# Nanobody mutations against a Bacillales CBS domain-containing protein

Target sequence: MAVIEEVMTRSVETCSPSSSVIEVAKKMKELDVGVMPLEEGNQLVGLVTDRDIVINGLAEKETGDFKARDVMTKDPECVHPDTDINEAFNLMSEKQIRRLPVVDQNNQLAGIVSIGDLAVKLNENRESGDALDQISRPAKPEK

Starting nanobody, numbered sequentially rather than by an antibody scheme: EVQLVESGGGVVQPGGSLRLSCVASRIISNGPRDAWYRQTPGNQRDWLATIMRSDRIFYADSVKGRFTVSRDNAKNTVYLQMNSLRPEDTALYYCRDGRHRYWGQGTLVTVSS

All structures and outcomes described here came from computation, not from experiment.

## Round 1: F58T/R101G

F58T/R101G scored far above the starting design and became the parent, the best design so far and the base for further mutations. In CDR2, Thr58 packed against the target's Asn90 and Glu94, as phenylalanine had. In CDR3, Arg101 had rested against target Gln105, whereas Gly101 made backbone hydrogen bonds to both His80 and Gln105. Smaller residues may have let the nanobody settle closer, since its Tyr37, Trp47 and Met52 also gained packing.

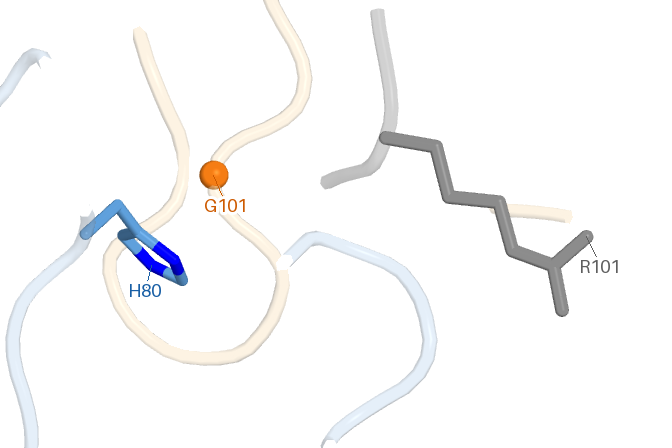
R101G near target His80, with the old binder laid onto the new pose (old side chain gray, new orange, target residues blue). These views use one predicted model apiece and draw its polar contacts as dashes; a bond that most other predictions lack is treated as absent in the text.

## Round 2: N30S/R33S

N30S/R33S, both in CDR1, was predicted to diminish binding sharply and was dropped. Asn30 had hydrogen-bonded to target Asp75, which Ser30 only grazed. Arg33 had formed a salt bridge with target Glu77, hydrogen-bonded to the Cys78 backbone and packed against Leu91. Serine, short and uncharged, kept only a faint contact with Glu77.

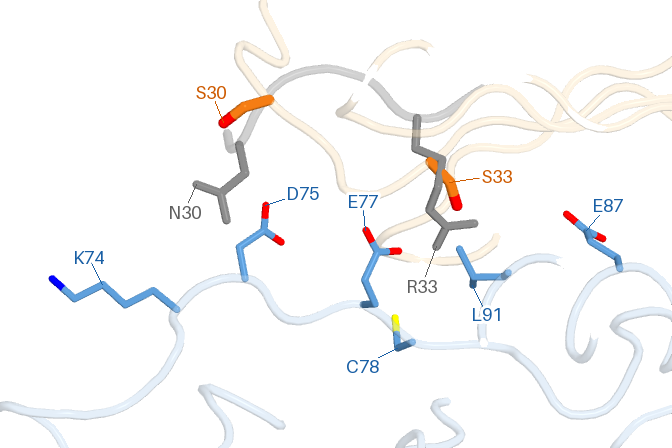
N30S/R33S with target Lys74, Asp75, Glu77, Cys78, Glu87 and Leu91.

## Round 3: T50I/G98N

T50I/G98N scored far below the parent, and the variant could not be placed reliably on the target. In the parent, Thr50 hydrogen-bonded to target Glu87, and the Gly98 backbone to His80. Isoleucine lacks threonine's hydroxyl, and asparagine may have crowded the space beside CDR3.

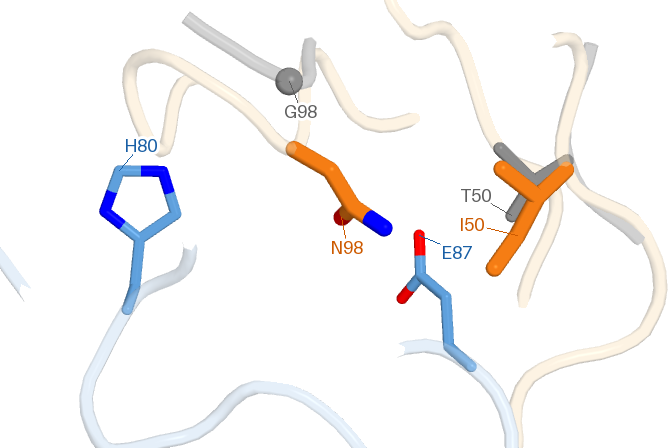
T50I/G98N laid onto the parent's pose, with target His80 and Glu87.

## Round 4: H100A/Y102M

With H100A/Y102M, the design scored below the parent. Ala100, like the histidine before it, only brushed the target's His80 and Gln105. Tyr102 had packed against Gln105, but Met102 found no lasting contact, making the lost aromatic ring the likelier cause.

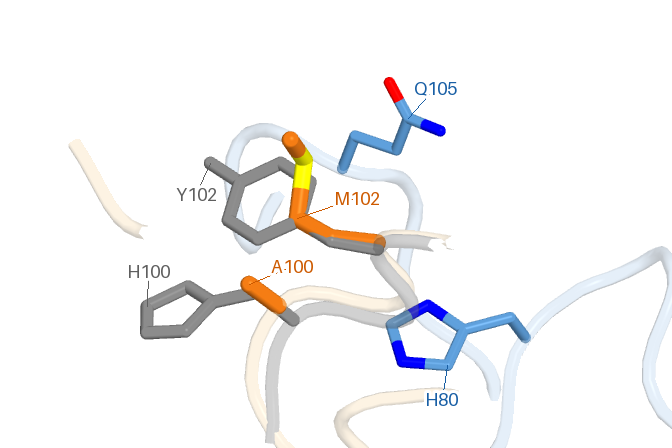
H100A/Y102M with target His80 and Gln105.

## Round 5: G98L/R99M

A large drop in binding was predicted for G98L/R99M. No dependable pose emerged, so the explanation rests on the parent's contacts. Methionine could not reproduce Arg99's salt bridge with target Asp75, and a bulky Leu98 might have disturbed the backbone hydrogen bond to target His80.

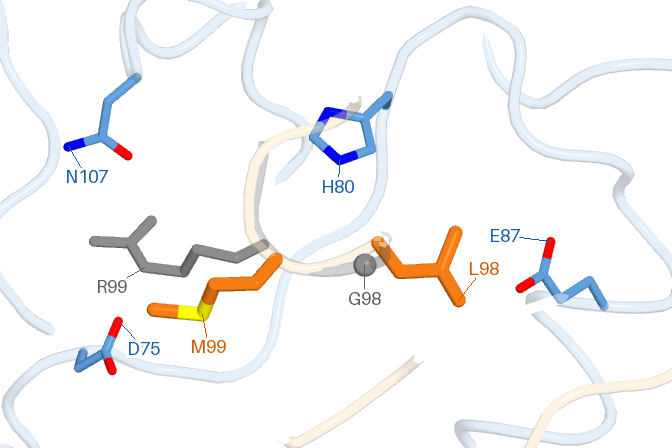
G98L/R99M laid onto the parent's pose, with target Asp75, His80, Glu87 and Asn107.

## Round 6: N30Y/R99M

N30Y/R99M scored far below the parent. Both original residues had engaged target Asp75, Asn30 through a hydrogen bond and Arg99 through a salt bridge. Tyr30 made no stable contact and Met99 merely skimmed target His80, suggesting that leaving this aspartate without its two polar partners was costly.

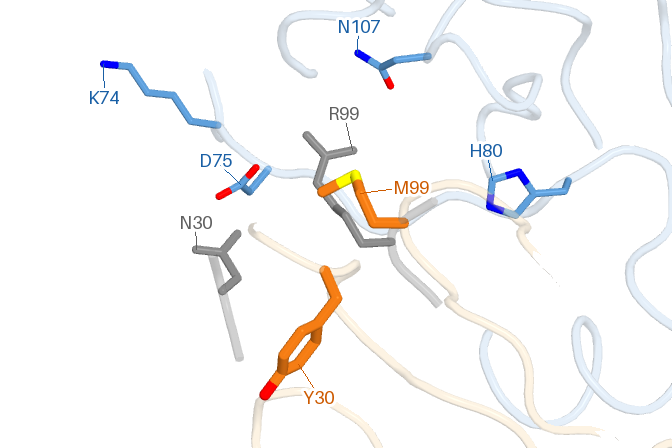
N30Y/R99M with target Lys74, Asp75, His80 and Asn107.

## Round 7: S29T/R96H

S29T/R96H was predicted to diminish binding. Neither residue at position 29 held a contact with the target. Arg96 had packed against target His80 and formed a salt bridge with Asp82, while the shorter, mostly neutral His96 offered Asp82 only a hydrogen bond. The nanobody's Arg99 also lost its salt bridge to Asp75, though it picked up Cys78 and Asn107.

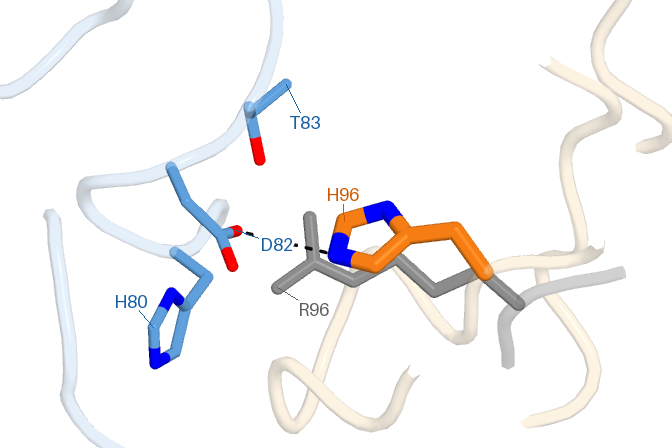
R96H with target His80, Asp82 and Thr83.

## Round 8: R56Y/G98E

R56Y/G98E scored far below the parent, and its position on the target was uncertain. Tyrosine removed the charge behind Arg56's salt bridge with target Glu94. Glutamate added bulk and negative charge where Gly98 had bonded to target His80, probably a poor match for this acidic surface.

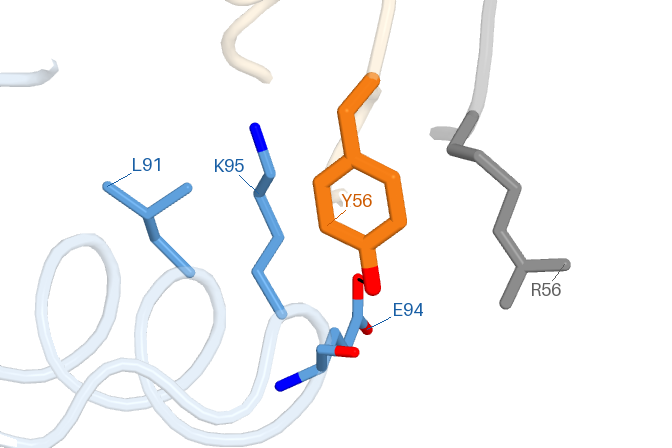
R56Y with target Leu91, Glu94 and Lys95.

## Round 9: S54D/G98S

S54D/G98S was predicted to boost binding and became the new parent. Ser54 had made no consistent contact, but Asp54 formed a salt bridge with target Lys95. Ser98 traded glycine's backbone bond to target His80 for a hydrogen bond to Glu87, apparently fitting where larger residues had not. The nanobody's Arg56 gained a hydrogen bond to the Glu94 backbone, although it now lay near the like-charged Lys95.

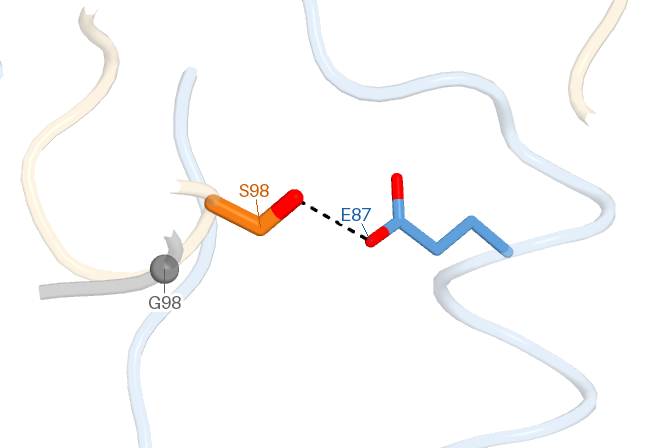
G98S with target Glu87.

## Round 10: N30S/H100R

N30S/H100R scored above the parent and replaced it. In that parent, Asn30 no longer held target Asp75, and Ser30 restored the hydrogen bond. Arg100 made only glancing contact with target His80 and Gln105, like histidine, though its charge may have suited the acidic target. The return of N30S in a favorable pair suggested that R33S had driven the drop in round 2, but the parents differed.

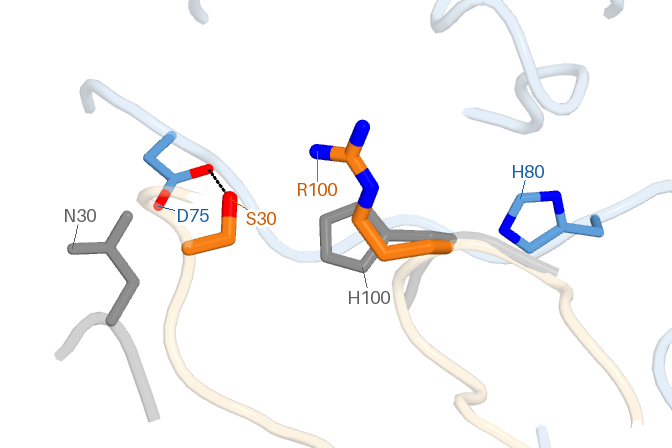
N30S/H100R with target Asp75 and His80.

## Round 11: R33T/D55G

Weaker binding was predicted for R33T/D55G. Thr33 hydrogen-bonded to target Glu77 but lacked arginine's salt bridge and its reach to Cys78 and Leu91. Position 55 had no sustained target contact before or after, although neighboring Arg56 lost its salt bridge with target Glu94, perhaps because glycine loosened CDR2.

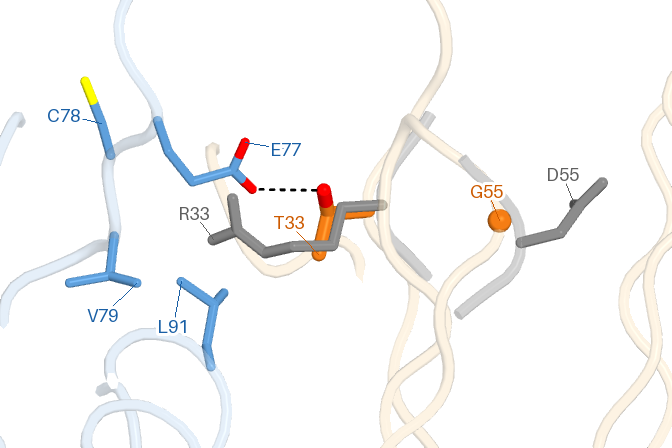
R33T/D55G with target Glu77, Cys78, Val79 and Leu91.

## Round 12: R96Q/R99S

R96Q/R99S scored below the parent. Gln96 hydrogen-bonded to target His80 in place of arginine's salt bridge with Asp82. Ser99 gave up the salt bridge with target Asp75, the packing on Cys78 and a backbone bond to His80. Neutral polar groups seemed to be poor substitutes for these two charges.

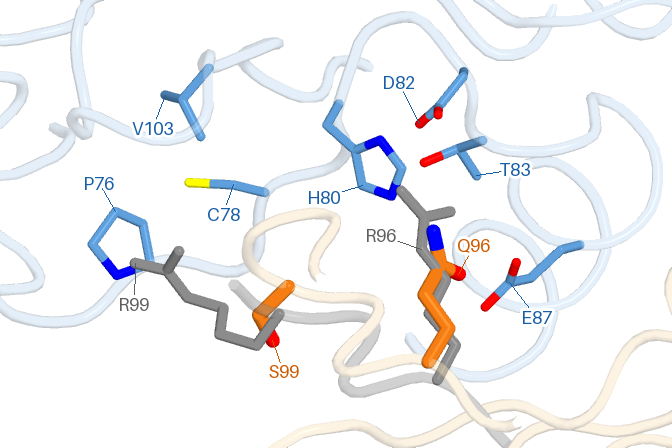
R96Q/R99S with target Pro76, Cys78, His80, Asp82, Thr83, Glu87 and Val103.

## Round 13: R33Y/D54E

R33Y/D54E was also predicted to diminish binding. Glu54 preserved the salt bridge with target Lys95. Tyr33 hydrogen-bonded to target Glu77 and packed against it and Leu91, but lost arginine's salt bridge and its bond to the Cys78 backbone. The nanobody's Arg53 took up Glu77, while Arg99 and Gly101 lost their backbone bonds to the target.

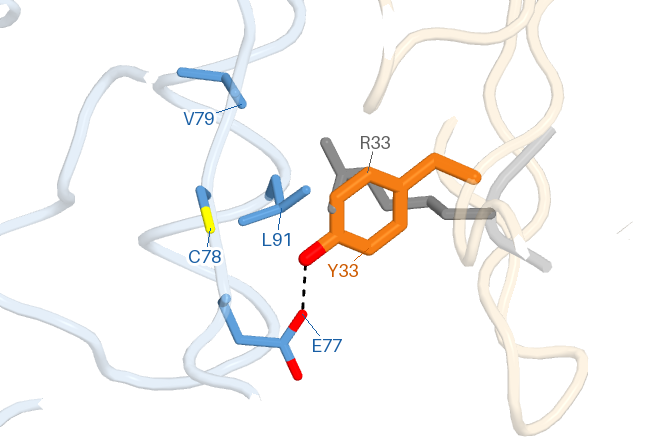
R33Y with target Glu77, Cys78, Val79 and Leu91.

## Round 14: D54Y/R100P

D54Y/R100P scored far below the parent and yielded no trustworthy pose. Tyrosine could not replace Asp54's charge pairing with target Lys95. Arg100 had hardly contacted the target, but proline may have distorted the CDR3 backbone between Arg99 and Gly101, both of which bonded to target His80.

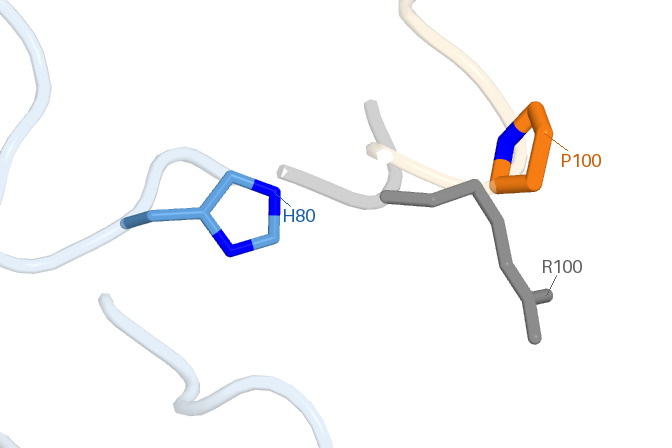
R100P with target His80.

## Round 15: D54E/R96K

D54E/R96K scored about level with the parent, which was retained. Lys96 kept the salt bridge with target Asp82, and Glu54 kept the one with Lys95 despite approaching the like-charged Glu77. Charge therefore seemed to matter more than exact shape at these positions, and R33Y looked the likelier cause of the decline in round 13.

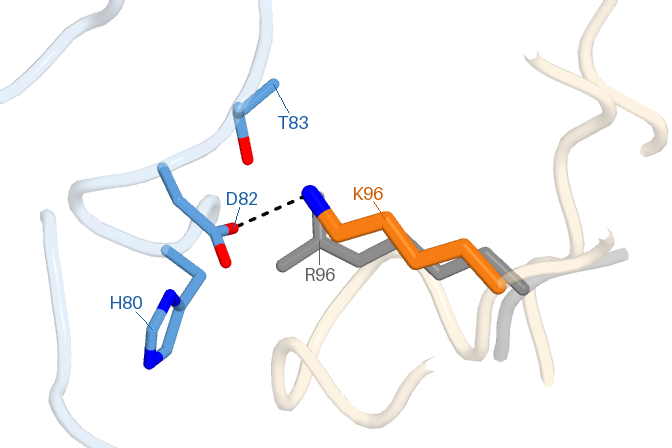
R96K with target His80, Asp82 and Thr83.

## The final design and what the target favored

The best design came from round 10 and carried N30S/S54D/F58T/G98S/H100R/R101G. It scored far above the start, with a confidently modelled interface.

Final sequence: EVQLVESGGGVVQPGGSLRLSCVASRIISSGPRDAWYRQTPGNQRDWLATIMRDDRITYADSVKGRFTVSRDNAKNTVYLQMNSLRPEDTALYYCRDSRRGYWGQGTLVTVSS

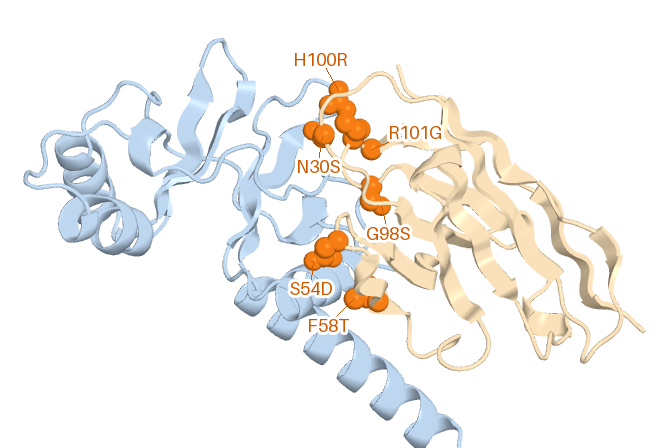
The final complex, with the target pale blue, the binder pale orange and side chains differing from the start as orange spheres.

Mutations came in pairs, so preferences at single positions remained inferences. The predictions favored positive nanobody residues facing the target's acids: Arg33 at Glu77, Arg56 at Glu94, Arg99 at Asp75, and arginine or lysine at position 96 for Asp82. Target Lys95 was best met by aspartate or glutamate at position 54.

Small nanobody residues were favored close to the surface: Ser30 for Asp75, Thr50 and Ser98 for Glu87, Thr58 against Asn90 and Glu94, and Gly101 for backbone bonds to His80 and Gln105. Tyr102 and Met52 supplied packing, as did framework Tyr37 and Trp47 around target Asp84 and Glu87, though only Tyr102 among these was varied.

The predictions weighed against neutralizing the salt-bridging residues, placing anything larger than serine at position 98, or putting proline at position 100.